The target is a DUF5652 domain-containing protein from Actinomycetes.

Target sequence: MARTTWNDLSSRTRRLIIIGGALDGALKAAALVDLARRPAAEVRGSKVSWAVAITLINSLGAIPIAYFGYGRRPRR

Starting minibinder: HLEELKAELKEKKAILEKLKVKLEEKSAKATAASLGFIAQLKKDPDDEEANMKYAEEAIKNLFPLNFVQIAYDLVKAEIETLKAMIANN

Structure prediction before any mutation:
């Protein structure tokens, strides 16, 4: 196999790692910041339950999305 | 050639073992920081300043774990490919 072929594959591998890690990390970070700042009365269920789900369950972004779409109550 | 494939397999296995150790290390730190945030929320769910401090520490540890996990999974997939190539020589 040509050395160029391995380099191309390695480059794609690096791009996948960067994109996947950054996207999942950003979703988790945004959800955790919002959860930390938001009053408990404005969170559906409990803040503890969401924290467990967001930090300890590997959902590939699904749980942070659910938090933003469902887990928050409007202030007004 | 076959000997080159076997040498690459051995090298990738060594890399995977180093990644496994790093993954375990990062996972332990991320779990500890996450549990700290959870405990703070149990103590006072509305202490914004304390909750934010613990959230930042959790984020700091969770972010690097994502990259190590993906690197581990990809190297493992490369090893399985190399094994298949060697078996089908």
């Amino acid at each position: 196999m040509a050395r160029t072929t391995w380099n191309d594959l390695s480059s794609r591998t690096r791009r996948l790692i960067i994109i996947g890690g950054a996207l999942d990390g950003a979703l988790k970070a945004a959800a955790l910041v919002d959860l930390a700042r938001r009053p408990a009365a404005e969170v559906r269920g409990s803040k503890v339950s969401w924290a467990v789900a967001i930090t300890l369950i590997n959902s590939l972004g699904a749980i942070p999305i659910a938090y933003f779409g469902y887990g928050r109550r409007p202030r007004r | 050639h076959l000997e080159e494939l076997k040498a690459e397999l051995k090298e990738k296995k060594a890399i995977l073992e180093k990644l496994k150790v790093k993954l375990e290390e990062k996972s332990a730190k991320a779990t500890a920081a996450s549990l700290g945030f959870i405990a703070q929320l149990k103590k006072d769910p509305d202490d914004e300043e304390a909750n934010m401090k613990y959230a930042e520490e959790a984020i700091k540890n969770l972010f690097p774990l994502n990259f190590v996990q993906i690197a581990y999974d990809l190297v493992k997939a490369e090893i399985e490919t190399l094994k298949a190539m060697i078996a089908n020589n």

All structures and binding outcomes here are computed rather than measured.

## Mutant 1: position 48

The first mutation is glutamate 48 to glycine, in the binder's second helix, where Glu48 forms a salt bridge with target Arg37. Our calculations indicate that it is neutral toward complex formation, so the starting sequence remains the working design. Gly48 only grazes target Ala36, suggesting that the lost salt bridge contributes little.

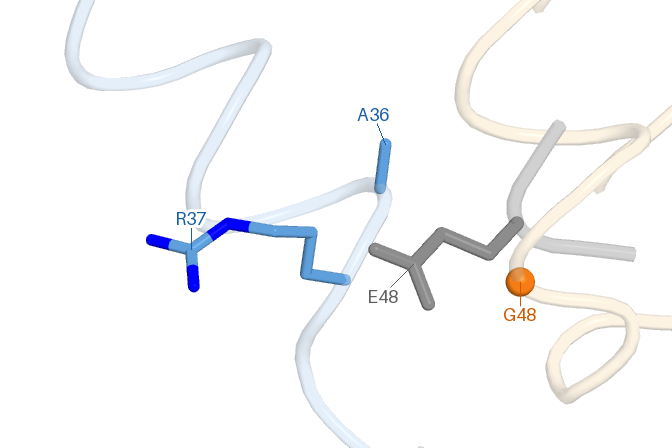
Glutamate 48 to glycine, with the old residue in gray, the new in orange, and target Ala36 and Arg37 in blue. Throughout, dashed lines are the polar contacts of just the one model drawn; only those that persist from model to model count as bonds in the text.

## Mutant 2: positions 11 and 22

Glutamate 11 to lysine and lysine 22 to glutamate change first-helix residues with no steady target contact. The pair appears highly beneficial to predicted binding and enters the working design. Lys11 stays unengaged, but Glu22 hydrogen-bonds to the backbone of target Met1 and Ala2. Binder Ile15 now meets target Asp8, and binder Leu19 meets target Met1 and Thr5. Engaging the target's N-terminus probably explains the gain, though neither mutation is tested alone.

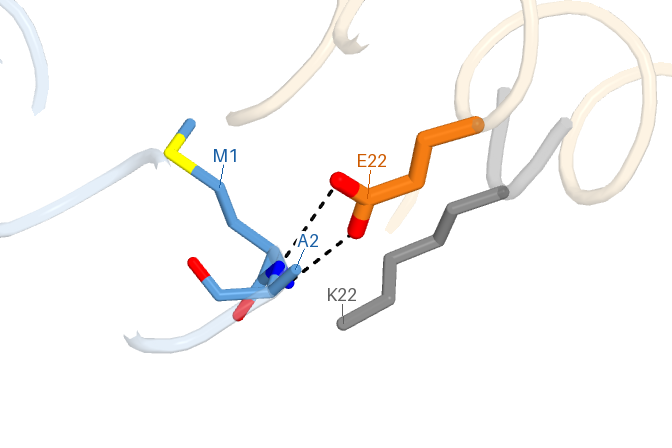
Lysine 22 to glutamate, with target Met1 and Ala2.

## Mutant 3: positions 22 and 48

Glutamate 22 to aspartate shortens the side chain holding the target's N-terminus, while glutamate 48 to arginine reverses the charge facing target Arg37. If both are applied, binding is predicted to stay flat. Asp22 keeps a backbone hydrogen bond to target Met1. Arg48 bonds to the backbone of target Arg37, perhaps offsetting their repulsion.

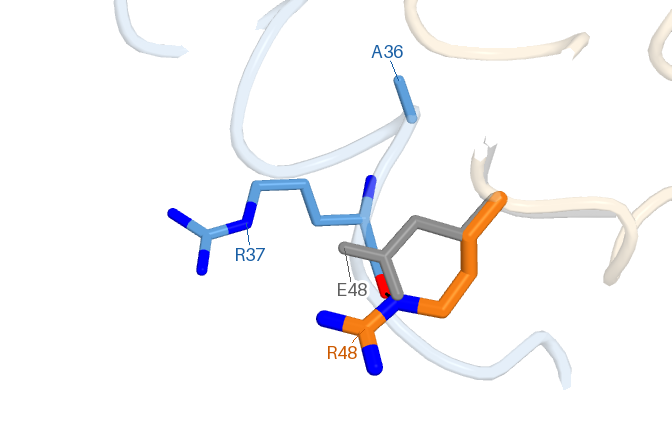
Glutamate 48 to arginine, with target Ala36 and Arg37.

## Mutant 4: positions 26 and 74

Lysine 26 to methionine accompanies leucine 74 to tyrosine. Lys26 brushes target Met1, and Leu74 rests against target Thr13 and Leu16. With these mutations in place, the binder is predicted to underperform the working design. Met26 has no steady partner, Tyr74 keeps only target Thr13, and binder Leu19 and Glu22 release target Met1. Either mutation could be responsible.

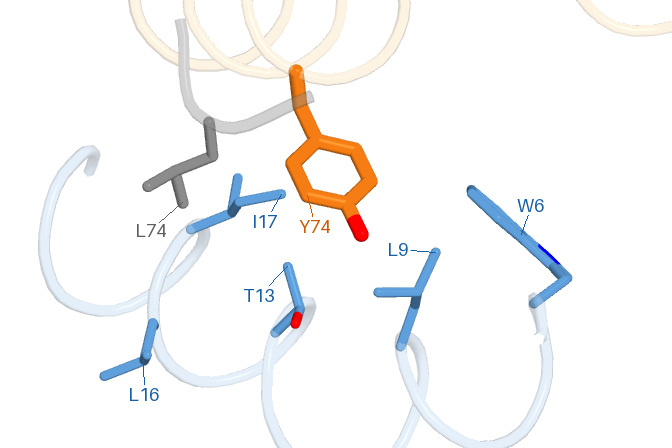
Leucine 74 to tyrosine, with target Thr13, Leu16 and their neighbors.

## Mutant 5: position 38

Isoleucine 38 to valine trims a first-helix side chain touching target Ala51, Val52 and Leu56. Our calculations indicate little effect on complex formation. Val38 retains target Ala51 and Val52, while binder Ser34 picks up target Leu56, so the hydrophobic patch probably stays adequately covered.

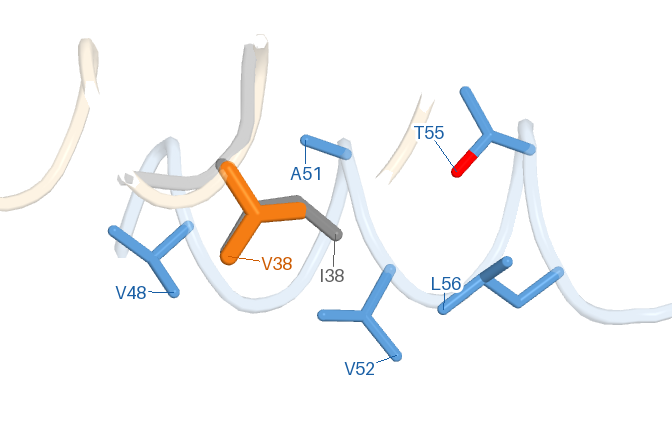
Isoleucine 38 to valine, with target Val48, Ala51, Val52, Thr55 and Leu56.

## Mutant 6: positions 22 and 42

Glutamate 22 to arginine alters the partner of target Met1 and Ala2, and lysine 42 to threonine alters that of target Val48. The combination appears severely detrimental to predicted binding. Arg22 makes no steady contact, binder Leu19 and Val68 lose target Met1, and Thr42 scarcely reaches target Val48. Arginine echoes the unengaged starting Lys22, suggesting that positive charge suits the target's N-terminus poorly, although Thr42 may contribute.

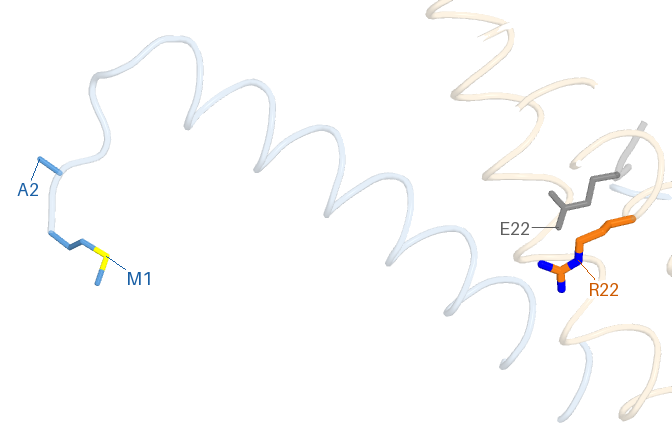
Glutamate 22 to arginine, with target Met1 and Ala2.

## Mutant 7: position 48

Glutamate 48 to tyrosine replaces the salt-bridge partner of target Arg37 with an aromatic residue. If it is applied, binding is expected to hold level. Tyr48 lies against target Arg37 and Pro39, while binder Met52 loses target Ala36. Again, the negative charge seems dispensable.

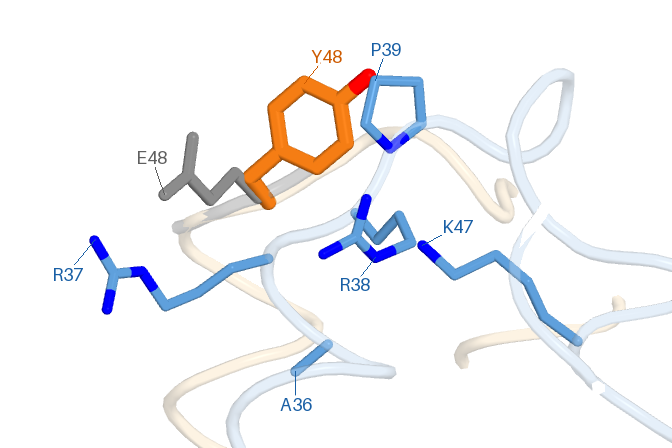
Glutamate 48 to tyrosine, with target Arg37, Pro39 and their neighbors.

## Mutant 8: position 46

Aspartate 46 to glycine removes a side chain in the binder's loop that hydrogen-bonds to the backbone of target Ala40. With glycine in place, the binder matches the working design in predicted binding. Binder residues 45 and 46 both let go of target Ala40, but a new hydrogen bond from binder Asn51 to the backbone of target Ala36 may compensate.

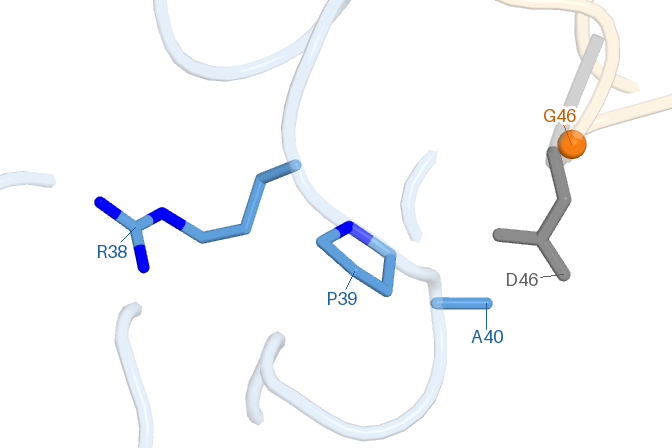
Aspartate 46 to glycine, with target Arg38, Pro39 and Ala40.

## Mutant 9: positions 42 and 52

Next come lysine 42 to glutamate and methionine 52 to alanine. Lys42 touches target Val48, and Met52 spans target Val33, Ala36 and Arg37. Our calculations indicate that the pair is neutral toward complex formation. Glu42 and Ala52 only skim target Val48 and Ala36, respectively, so this packing near the binder's loop probably matters little.

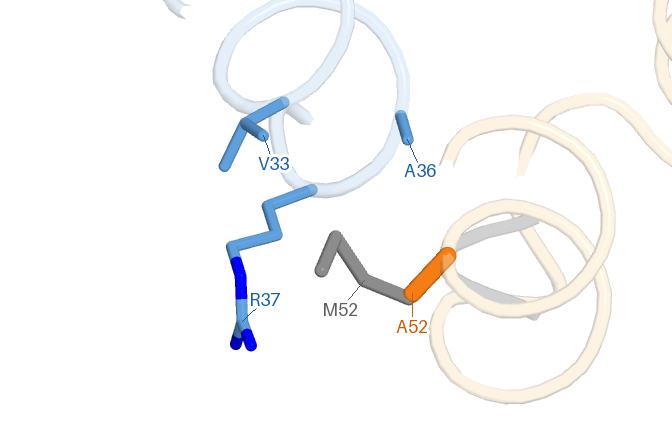
Methionine 52 to alanine, with target Val33, Ala36 and Arg37.

## Mutant 10: position 66

Asparagine 66 to serine shrinks a second-helix residue that touches target Asp24 and hydrogen-bonds to target Lys28 and the Gly21 backbone. The mutation appears beneficial to predicted binding and joins the working design. Ser66 nestles against target Gly21 and Asp24, hydrogen-bonding to Asp24 and the Gly25 backbone. Glycines leave the target helix's backbone exposed, and a short hydroxyl-bearing side chain plausibly fits that surface more closely.

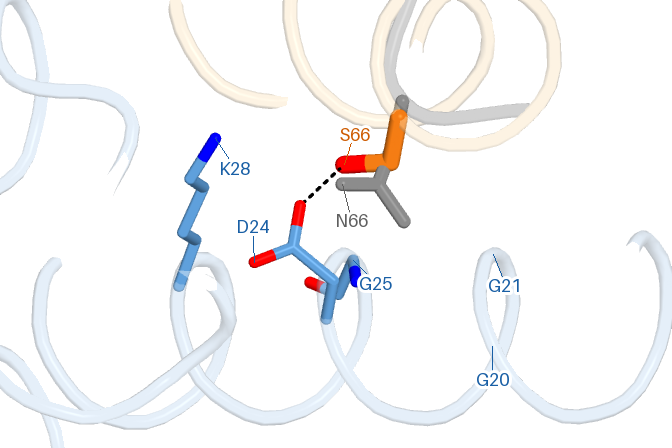
Asparagine 66 to serine, with target Gly20, Gly21, Asp24, Gly25 and Lys28.

## Mutant 11: position 71

Alanine 71 to leucine enlarges a second-helix residue lying against target Ile17. If it is applied, binding is predicted to fall sharply. Leu71 keeps that contact and reaches target Leu9, but binder Ile15, Leu19 and Leu74 lose target Asp8, Met1 and Leu16, respectively. The added bulk probably wedges the surfaces apart, so a local gain in contact costs more elsewhere.

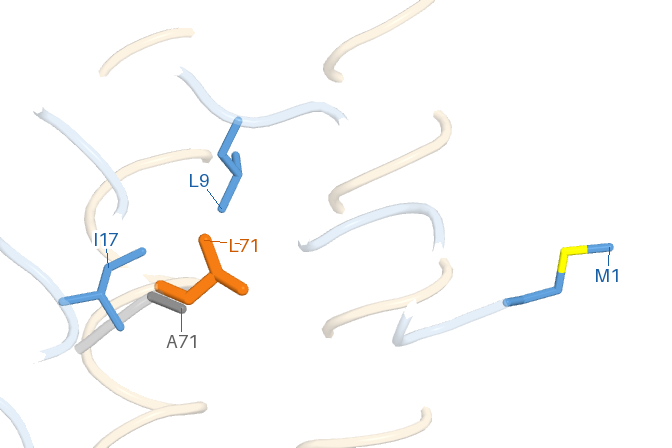
Alanine 71 to leucine, with target Met1, Leu9 and Ile17.

## Mutant 12: positions 46 and 69

Aspartate 46 to serine and glutamine 69 to methionine change the partners of target Ala40 and Asn58, respectively. With both in place, the binder is predicted to match the working design. Met69 still meets target Asn58, while Ser46 and binder Pro45 lose target Ala40, further evidence that this loop contact is optional.

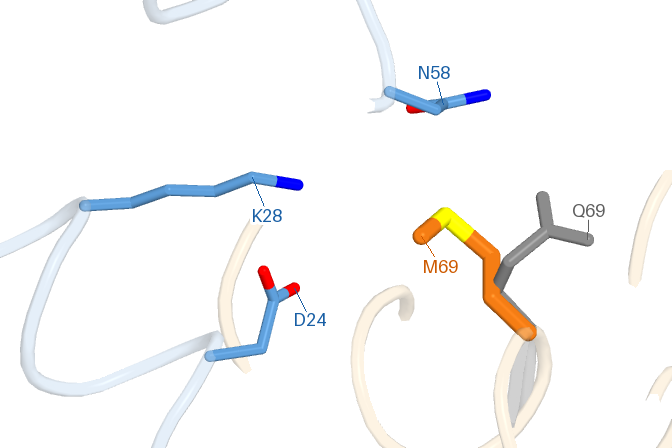
Glutamine 69 to methionine, with target Asp24, Lys28 and Asn58.

## Mutant 13: position 69

Glutamine 69 to asparagine shortens the amide side chain resting on target Asn58. Our calculations indicate essentially unchanged complex formation. Asn69 hardly reaches that residue, which suggests the contact is peripheral.

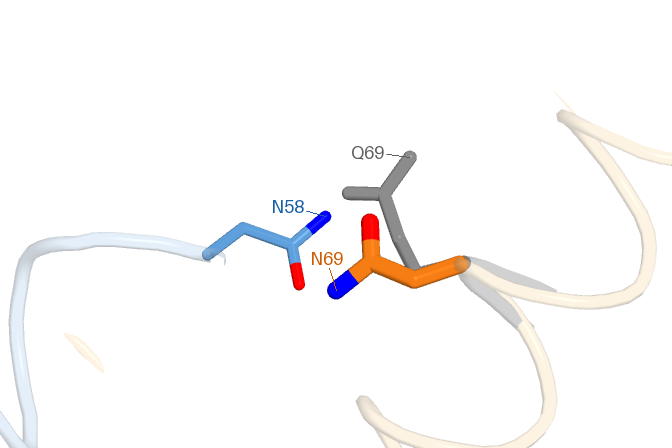
Glutamine 69 to asparagine, with target Asn58.

## Mutant 14: positions 22 and 38

Glutamate 22 to glutamine comes with isoleucine 38 to valine. Glu22 bonds to the backbone of target Met1, and Ile38 covers target Ala51, Val52 and Leu56. The pair appears inconsequential for predicted binding. Val38 again gives up target Leu56, while Gln22 touches target Met1 and hydrogen-bonds to target Thr5 and the Ala2 backbone. Hydrogen bonding without a negative charge may therefore suffice at position 22.

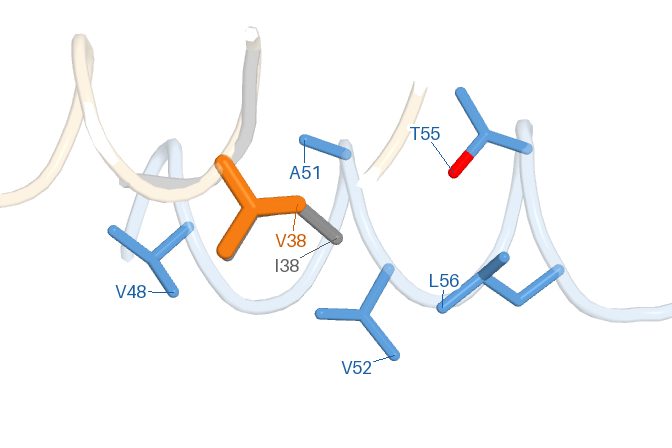
Isoleucine 38 to valine, with target Ala51, Val52, Leu56 and their neighbors.

## Mutant 15: positions 63 and 67

Phenylalanine 63 to isoleucine and phenylalanine 67 to methionine replace second-helix rings. Phe63 covers target Gly25, and Phe67 covers target Ile17, Ile18, Gly21 and Ala22. If both are applied, binding is predicted to go down. Ile63 retains its partner, but Met67 keeps only target Ile17, and binder Ser66 slips off target Gly21. Flat rings probably suit this shallow surface better, though the mutations' effects cannot be separated.

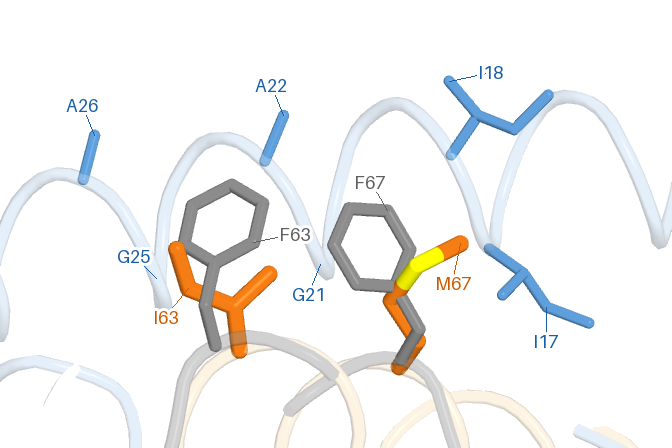
Phenylalanine 63 to isoleucine and phenylalanine 67 to methionine, with target Ile17, Ile18, Gly21, Ala22, Gly25 and Ala26.

## Mutant 16: positions 67 and 70

Phenylalanine 67 to leucine revisits the patch from target Ile17 to Ala22, and isoleucine 70 to tyrosine changes a neighbor touching target Ile17 and Gly20. With these in place, the binder is predicted to underperform the working design. Tyr70 adds target Leu16 and Gly21, but Leu67 holds only Gly21. Losing Phe67 is a plausible cause shared with the previous mutant, although tyrosine's bulk may also hurt.

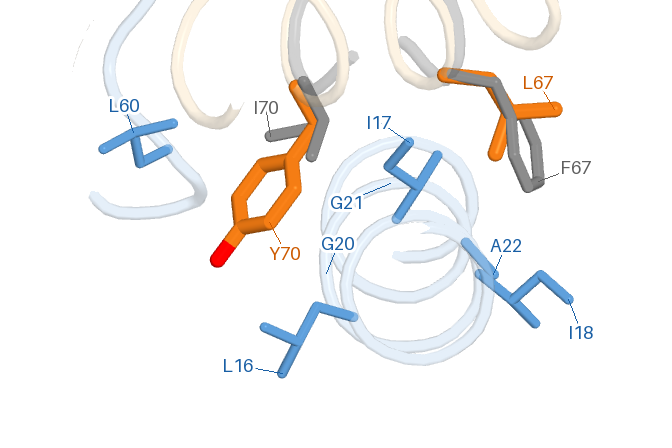
Phenylalanine 67 to leucine and isoleucine 70 to tyrosine, with target Leu16, Ile17, Gly20, Gly21 and their neighbors.

## Mutant 17: positions 37 and 48

Phenylalanine 37 to leucine accompanies glutamate 48 to isoleucine. Phe37 sits among target Leu32, Leu35, Ala36 and Ala51, and Glu48 pairs with target Arg37. Our calculations indicate that the combination is neutral toward complex formation. Leu37 merely brushes target Leu32, Ile48 leans on target Arg37, and binder Asn51 gains a hydrogen bond to the backbone of target Ala36. The contacts do not readily explain why so much lost packing is tolerated.

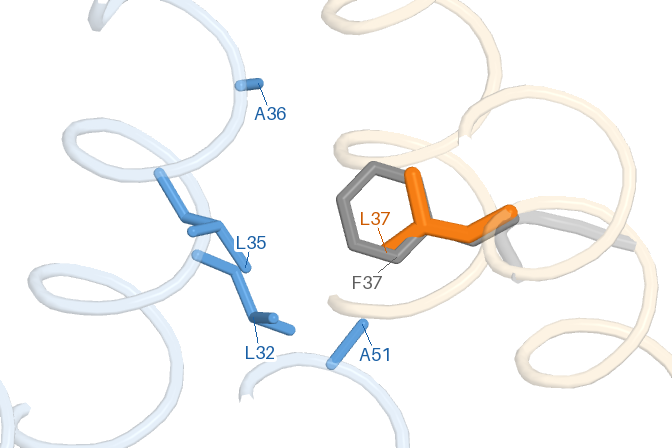
Phenylalanine 37 to leucine, with target Leu32, Leu35, Ala36 and Ala51.

## What the predictions favor

The best design is mutant 10, which carries glutamate 11 to lysine, lysine 22 to glutamate and asparagine 66 to serine. Its interface is confidently modelled, and its predicted binding is far better than the starting design's.

Final sequence: HLEELKAELKKKKAILEKLKVELEEKSAKATAASLGFIAQLKKDPDDEEANMKYAEEAIKNLFPLSFVQIAYDLVKAEIETLKAMIANN

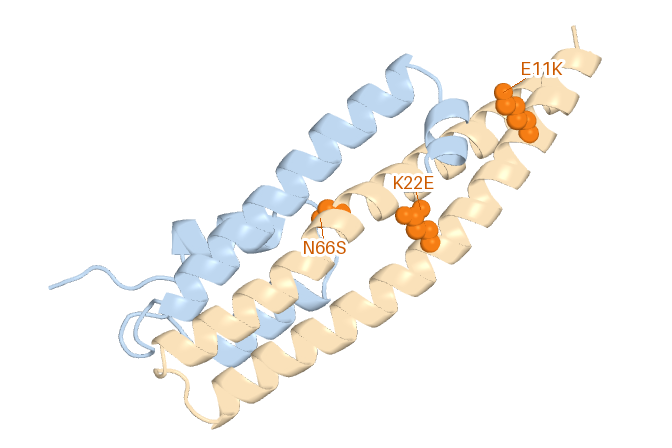
The final complex, with the target in pale blue, the binder in pale orange and the mutated side chains as orange spheres.

The predictions favor a binder that holds the target's N-terminus and fits closely along its glycine-rich helix. At binder position 22, that means a hydrogen-bonding partner for the target backbone: glutamate, with aspartate and glutamine tolerated in the combinations tried. On the second helix, they favor a small polar serine at 66, a broad phenylalanine ring at 67 and a compact alanine at 71. Binder positions 37, 38, 42, 46, 48, 52 and 69 each accept some substitution without predicted gain.

The predictions argue against bulk at 71 and, less directly because the evidence comes from paired mutations, against lysine or arginine at 22, losing the ring at 67, and combining methionine at 26 with tyrosine at 74.